Single edits to a nanobody modelled against a Hyphomicrobiales response regulator

Target, a DNA-binding response regulator from Hyphomicrobiales (possibly one domain of it): MDEPSGGARILVVVPDAPIRQSLRFVLEAEGYGVLSLDQLPSPTTPGPGNDAGFDCAVVDEDTIASLPGGWQRLRSSGLPLILLVDRLGDGAVDGVRSVQKPLLGSALIEAVRISLRDRDHRPNGAAT

Starting nanobody (VHH): EVQLVESGGGLVQAGGSLRLSCVASGITSDNYLIAWYRQPPGNERDWVATIYDDSTFYADSVKGRFTVSRDNAKNTLYLQMNSLEPEDTATYYCWDYWDDIWGQGTLVTVSS

A model of the two together, with the target as the first chain:
């Protein structure tokens, strides 16, 4: 899957360059458009569509400690989020699926597919 | 402080081409995430394209017709718009994601 068009657009925020490049490769092979960053973005403006055109975000938990306000604004944007964690289950974030590093292949792809599907099929009013 | 100034808008016939510029000043890093949005008359702003480093994304409605690029020496981003349609009529804005700053916009009118 190396078609450049038609797929969902995934934001990847991962400080470690080898992991970031591996995620880009895996996601692009599935047909997703990928933009990868090494740090969380600044707070976005209020309003619809201020997600720079992304459909889902994959965020390394290590970036949250450095800018917790950016994480909270990303959570409130309505964008489906997947959190990459070193250890599953320690402090689950409600409404946010976790994938354990370094097991980032098919588990990540499944998490992305489910997150995009769940946004489309579930009432949004219970999660904030 | 970051400031963004769009230019290059105007009146163009359907099927024509136009290149918009976004001059950025006060940028705090070599790679900045800029998005182009457009606001058709009487409607909400719609995302058009995003550029960061060498990565670019496009809305489906413009894919294959619009190209975003940058010239770091001039701190300028470009939106090349080809095969313009009347539905592309809008005020076009650039937006700096990192600093949450919008430009003032440049109007593009595509006549049929």
């Amino acid at each position: 899957m190396d078609e450049p068009s038609g797929g969902a657009r995934i934001l990847v925020v991962v400080p470690d360059a080898p992991i970031r490049q591996s995620l880009r490769f895996v996601l692009e092979a599935e047909g997703y458009g990928v933009l990868s960053l090494d740090q969380l973005p600044s707070p976005t403006t209020p309003g619809p569509g201020n997600d720079a055109g992304f459909d889902c975000a994959v965020v390394d938990e290590d970036t949250i400690a450095s800018l917790p306000g950016g994480w909270q604004r990303l959570r409130s944007s309505g964008l489906p989020l997947i959190l990459l964690v070193d250890r599953l289950g320690d402090g689950a974030v409600d409404g946010v699926r976790s994938v354990q590093k370094p097991l980032l292949g098919s588990a990540l792809i499944e998490a992305v597919r489910i997150s995009l599907r769940d946004r489309d099929h579930r009432p949004n009013g219970a999660a904030t | 402080e970051v400031q963004l100034v769009e230019s290059g808008g105007g009146l163009v016939q359907a099927g024509g081409s136009l290149r918009l510029s976004c001059v950025a000043s006060g940028i705090t890093s070599d790679n900045y995430l800029i998005a182009w949005y457009r606001q058709p008359p009487g409607n909400e702003r719609d995302w058009v394209a995003t550029i960061y480093d060498d990565s670019t994304f496009y809305a489906d409605s413009v894919k294959g017709r619009f190209t975003v690029s940058r010239d770091n020496a001039k701190n300028t981003l470009y939106l090349q718009m080809n095969s313009l349609e009347p539905e592309d009529t809008a005020t076009y804005y650039c937006w700096d994601y990192w600093d949450d700053i919008w430009g003032q916009g440049t109007l593009v009118t595509v006549s049929s």

The site on the target comprised a strand surface around R9 and G33 to L37, a long loop running from D38 to F54, and a few neighbouring helix residues. It offered both nonpolar side chains, such as L35, L37 and F54, and backbone groups available for hydrogen bonding. Residues are numbered sequentially along each chain, without an antibody numbering scheme. All structures and outcomes here were predicted by a model, and none was measured in an experiment. Each mutant carried one edit to the nanobody and was compared with the baseline, the best design up to that point, which changed only where stated.

Y97A, in CDR3, was predicted to be damaging. The starting tyrosine lay against target P41, whereas the alanine mutant could not be placed on the target with confidence. Cutting the ring back to a methyl group probably removed useful packing surface.

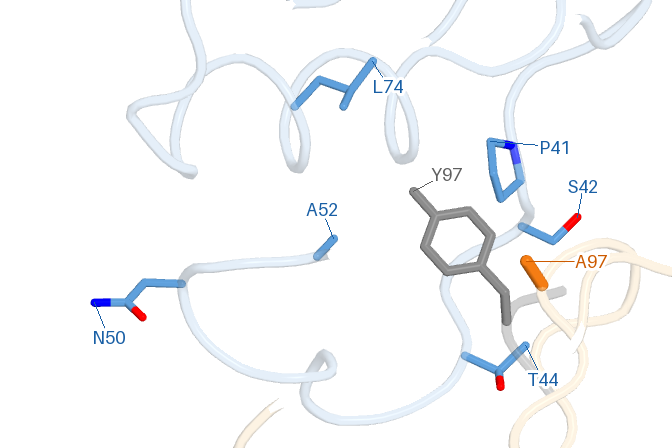
Y97A, with the old side chain in gray, the new one in orange and target residues, including P41, N50 and A52, in blue. Throughout, dashed lines are the polar contacts of just the one model drawn; the description keeps to bonds found in a majority of the models.

For Y52H, in CDR2, the predicted effect was positive. Histidine rested on target L35 and L37, as tyrosine had. Elsewhere, binder N31 gained a hydrogen bond to the backbone of target Q39, binder L33 reached target F54, and binder Y97 exchanged target P41 for D51, while binder Y37 lost its bond to the backbone of target A52. The smaller ring may have let the nanobody settle differently while still covering the leucines. This mutant became the baseline.

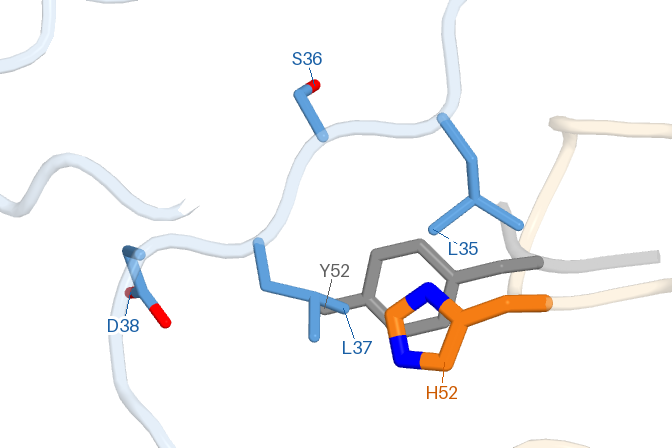
Y52H beside target L35, S36, L37 and D38.

The CDR2 edit F57Y had a strongly negative predicted effect. Phenylalanine had nestled among target R9, G33, V34, L35 and F54, and with tyrosine no reliable binding arrangement emerged. The only addition was a hydroxyl, which suggests that this spot lacked either the room or a hydrogen-bond partner for it.

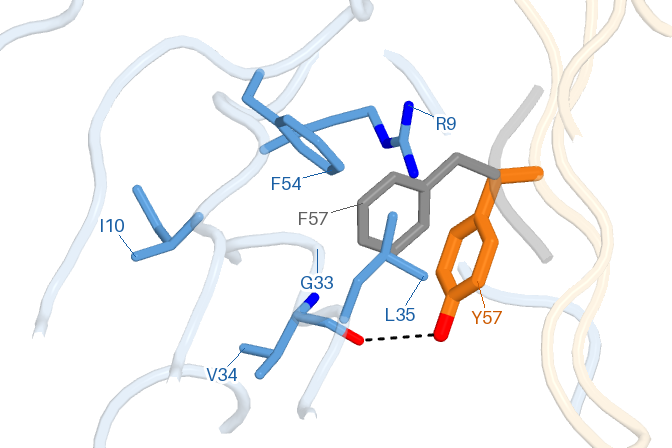
F57Y among target R9, G33, V34, L35 and F54.

Y97L was predicted to be highly damaging. In the baseline, this CDR3 tyrosine now touched target N50, D51, A52 and L74, and its backbone formed a hydrogen bond with target R73. The leucine mutant's placement was uncertain. Nonpolar character alone seemed insufficient, perhaps because a branched side chain cannot match the reach and flat face of the ring.

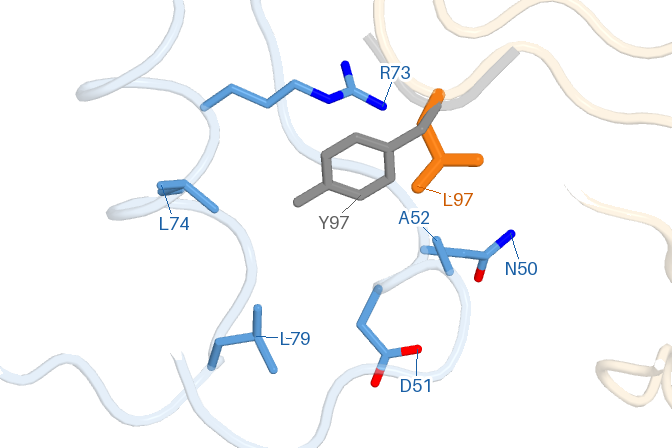
Y97L laid onto the earlier design's pose, near target N50, D51, A52, R73 and L74.

In CDR1, L33Y gave a large negative predicted effect. Leucine had leaned on target F54, and the model found no convincing complex once it was replaced. The longer, more rigid tyrosine may have crowded the end of the target loop.

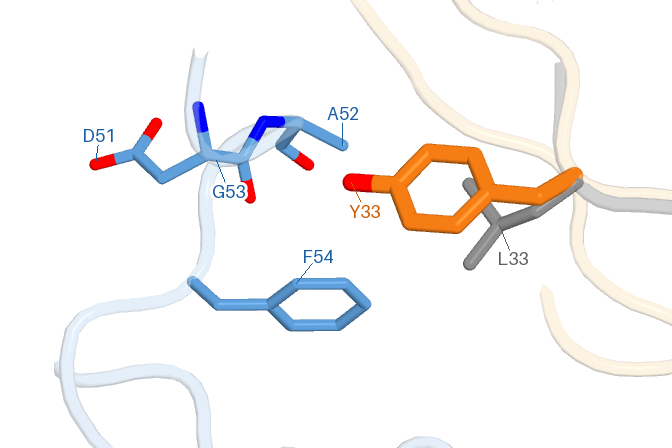
L33Y superimposed on the earlier design's pose, with target D51, A52, G53 and F54.

S55I, in CDR2, was predicted to be advantageous. Serine had hydrogen-bonded to target R24 in the starting design, but in the baseline it only touched target L35. Isoleucine kept that same partner, and its larger hydrocarbon surface plausibly made a better match for a leucine. The edit was carried forward, giving a baseline of Y52H+S55I.

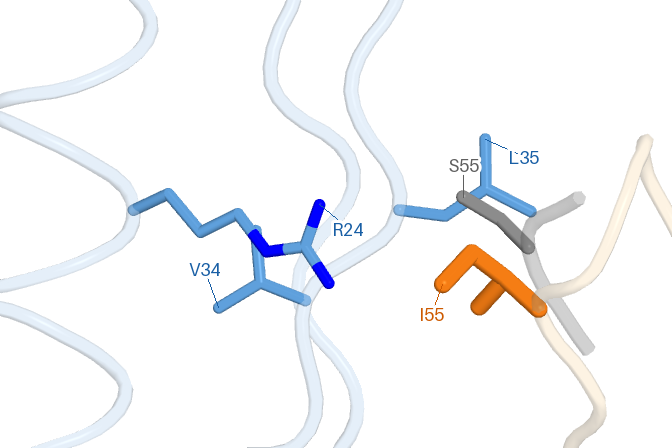
S55I next to target R24, V34 and L35.

The predicted effect of T50Y, also in CDR2, was sharply negative. Threonine had made a hydrogen bond to the backbone of target A52, and the mutant had no dependable fit. Tyrosine also bears a hydroxyl, but holds it much farther from the main chain, so it probably could not preserve this close approach.

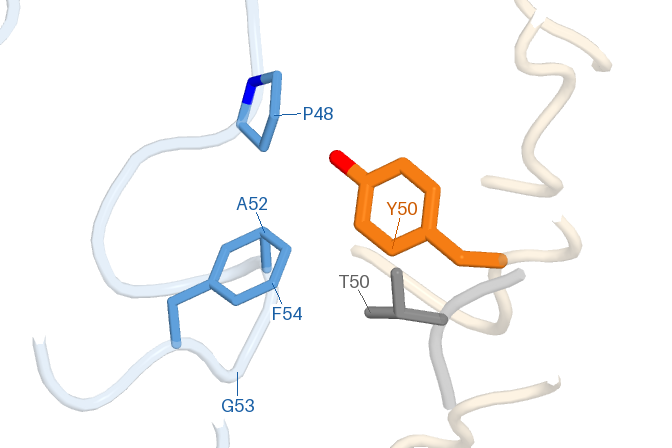
T50Y with target P48, A52, G53 and F54.

I55W was predicted to be severely damaging. Isoleucine had sat against target L35, while the tryptophan mutant could not be positioned reliably. Extra nonpolar surface was apparently no help in the form of a bulky double ring.

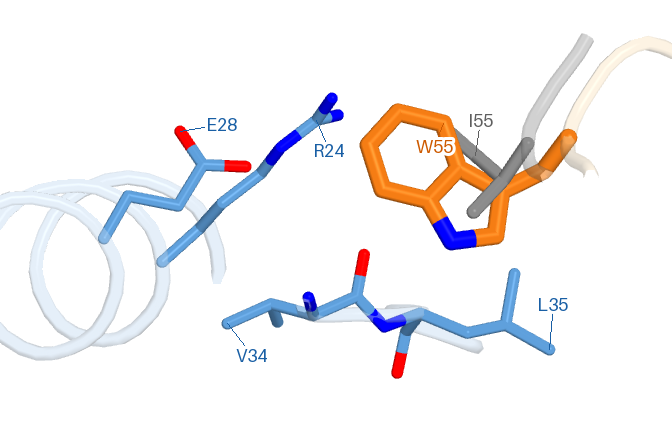
I55W near target R24, E28, V34 and L35.

With Y97E, the predicted effect was strongly negative. The baseline tyrosine contacted target D51, A52, R73 and L74 and retained its backbone bond to R73. Glutamate left the binding geometry unresolved. Any attraction to R73 was presumably outweighed by losing the ring, and perhaps by bringing a negative charge near D51.

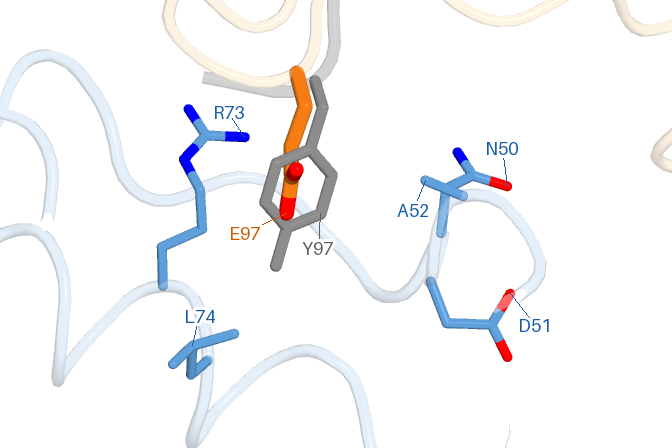
Y97E overlaid on the earlier design's pose, beside target N50, D51, A52, R73 and L74.

I55K was predicted to be very damaging. The isoleucine contact with target L35 gave way to a complex too uncertain to interpret. Lysine is flexible and charged, which probably made it a poor substitute for a compact nonpolar group against a leucine.

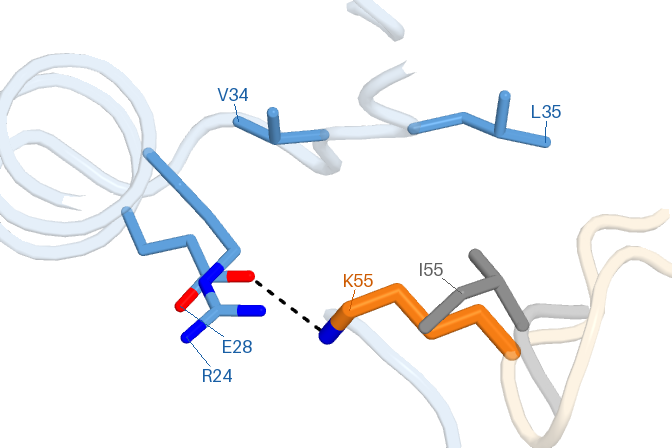
I55K alongside target R24, E28, V34 and L35.

The CDR3 edit D100L had a large negative predicted effect. Aspartate, which had begun beside target T44 and T45, lay against target R73 in this baseline. No trustworthy placement was obtained with leucine. Either the loss of charge or the arrival of a bulky nonpolar group in polar surroundings could have been responsible.

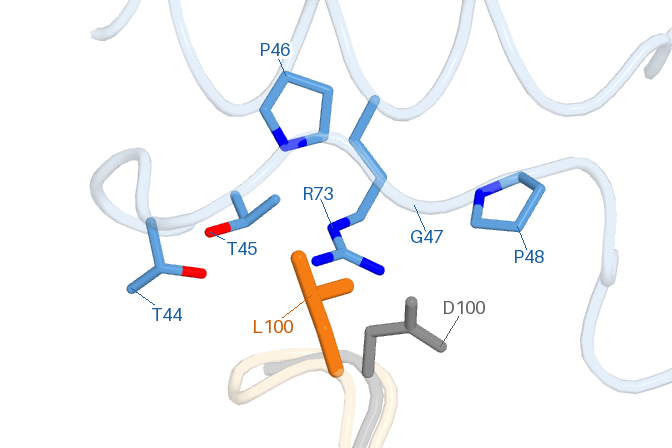
D100L laid onto the earlier design's pose, with target T44 to P48 and R73.

D100A was predicted to be tolerated, leaving the design about level with the baseline. Where aspartate had rested on target R73, alanine only grazed R73 and T45, and binder Y97 shifted from target D51 to P41. The charge therefore seemed dispensable, and leucine's difficulty more likely came from its nonpolar bulk. The baseline kept D100.

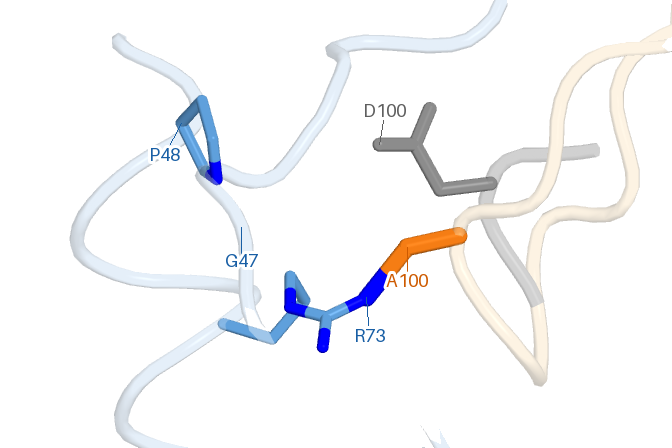
D100A near target G47, P48 and R73.

For Y97R, the predicted effect was heavily negative. Tyrosine had fitted against target D51, A52, R73 and L74, but the arginine mutant lacked a well-defined position. Repulsion from R73 may have contributed. Since alanine, leucine and glutamate were also unfavorable, loss of the tyrosine ring was the simpler common explanation.

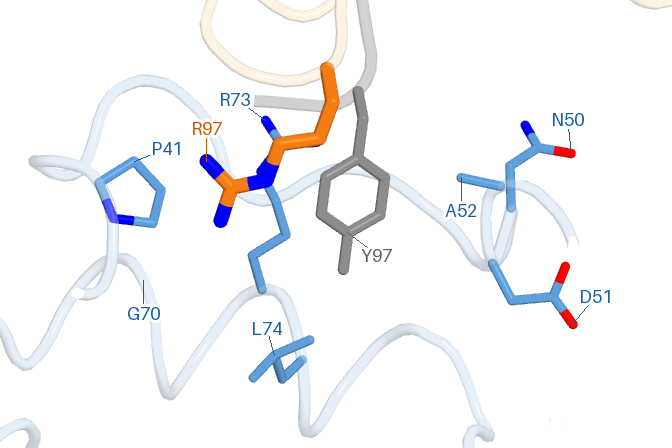
Y97R superimposed on the earlier design's pose, among target P41, D51, A52, R73 and L74.

W98V, in CDR3, was predicted to be highly advantageous. Tryptophan had covered target L37 and P41, with its backbone bonded to target R73. Valine gave up that packing and kept the R73 bond, while its backbone gained hydrogen bonds to both the backbone and the side chain of target S42. In addition, binder A35 met target A52, binder Y37 gained bonds to the backbone of target G49 and D51, and binder K63 no longer sat near the like charge of target R9. Removing the large ring may have allowed a closer fit along the target loop. The baseline became Y52H+S55I+W98V.

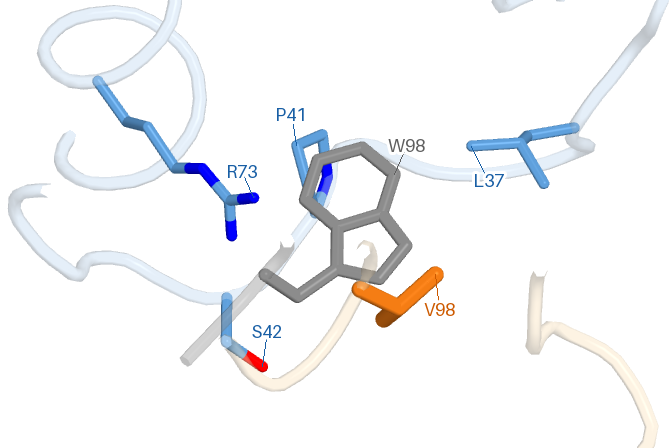
W98V with target L37, P41, S42 and R73.

I55P had a negative predicted effect. Isoleucine had pressed against target L35, whereas proline merely brushed target R24, V34 and L35. Its side chain curls back onto the main chain, which probably shortened its reach and may also have constrained the CDR2 turn.

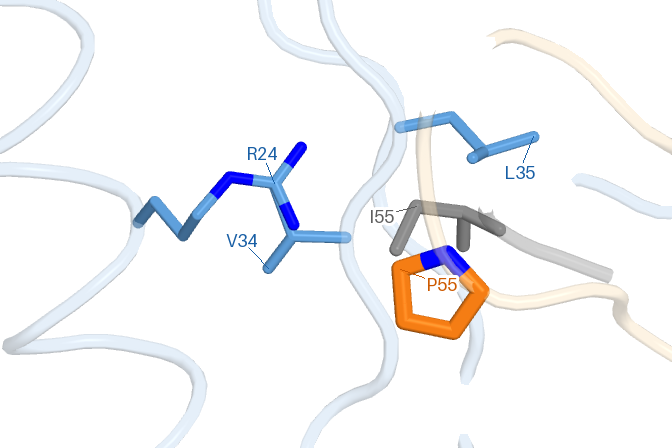
I55P beside target R24, V34 and L35.

H52V was predicted to be strongly damaging. By this stage the histidine both lay on target L35 and hydrogen-bonded to the backbone of target S36. The valine mutant yielded no credible arrangement on the target. Valine lacks the flat ring and polar group that histidine and tyrosine share, so it may have fallen short in both reach and bonding.

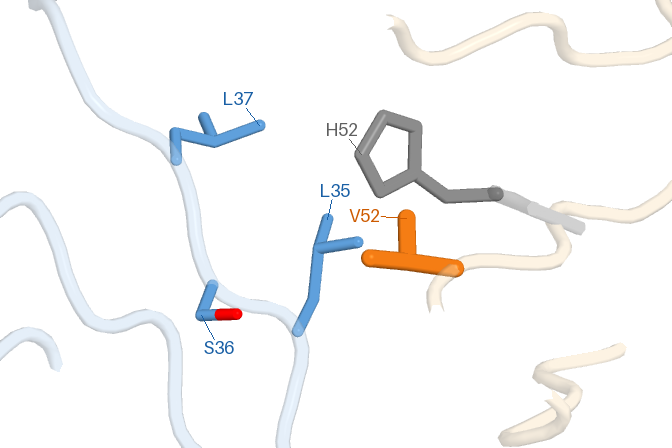
H52V next to target L35, S36 and L37.

The predicted effect of F57I was negative. Isoleucine held on to target R9, L35 and F54 but lost phenylalanine's contacts with G33 and V34. A new contact between binder L33 and target L37 did not make up the difference. The shorter, branched side chain appeared unable to span the whole patch.

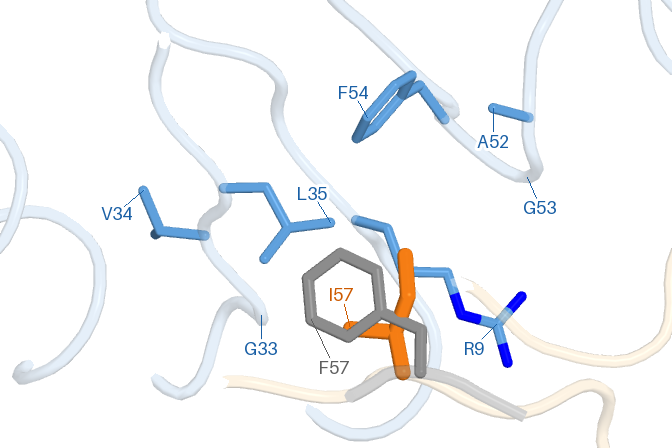
F57I among target R9, G33, V34, L35 and F54.

F57L was predicted to be damaging. Leucine retained target R9, G33 and L35 but no longer reached V34 or F54, although binder Y37 picked up packing against target A52 and binder T50 against target L35. Together with the isoleucine and tyrosine mutants, this pointed to a preference for a plain aromatic ring.

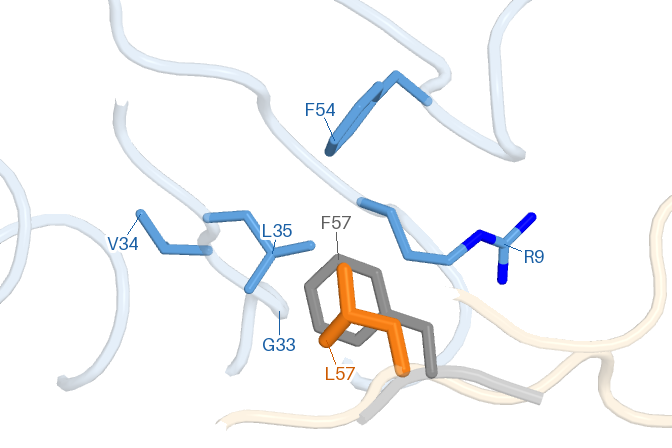
F57L with target R9, G33, V34, L35 and F54.

The best design overall was Y52H+S55I+W98V. Its predicted advantage over the starting nanobody was large, and its interface was modelled with confidence.

Final nanobody: EVQLVESGGGLVQAGGSLRLSCVASGITSDNYLIAWYRQPPGNERDWVATIHDDITFYADSVKGRFTVSRDNAKNTLYLQMNSLEPEDTATYYCWDYVDDIWGQGTLVTVSS

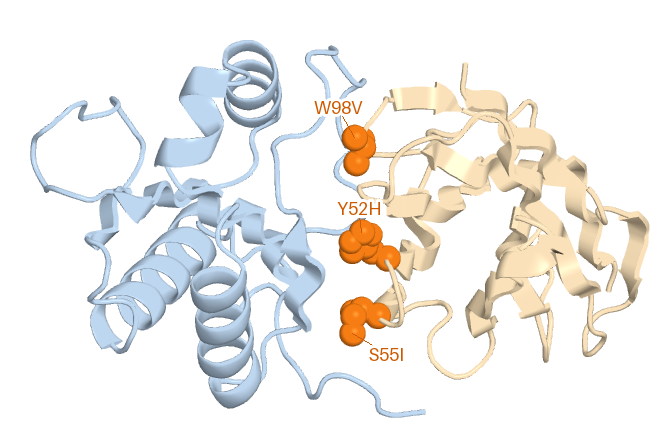
The final complex, with the target in pale blue, the nanobody in pale orange and the side chains that differ from the start as orange spheres.

Against the target's strand surface, the predictions favored closely sized, mostly nonpolar side chains gathered around target L35. Binder position 57 did best with phenylalanine, spanning target R9, G33 to L35, and F54. Position 55 preferred isoleucine to serine, proline, tryptophan or lysine. Position 52 preferred histidine, a small ring able to cover L35 and bond to the S36 backbone, and position 33 did better with leucine than with tyrosine beside target F54.

Along the target's long loop, the predictions favored a close approach with hydrogen bonds to the backbone. Binder T50 and the framework residues Y37 and W47 all bonded to target A52 in the final model, while binder W95 and W102 lay against target N50, though of these only T50 was varied. In CDR3, the preferred pairing was tyrosine at 97, which ended up against target L11, P41 and A52, and the compact valine at 98, whose backbone engaged target S42 and R73. Binder position 100 accepted aspartate or alanine, although that comparison preceded W98V, and the final aspartate bonded to target T44.

The predictions argued against enlarging binder residues 33 and 50 to tyrosine, placing great bulk, a positive charge or proline at 55, putting leucine at 100, adding a hydroxyl at 57, or removing the rings at 52, 57 and 97. They favored matching size and shape at each position over simply adding nonpolar surface.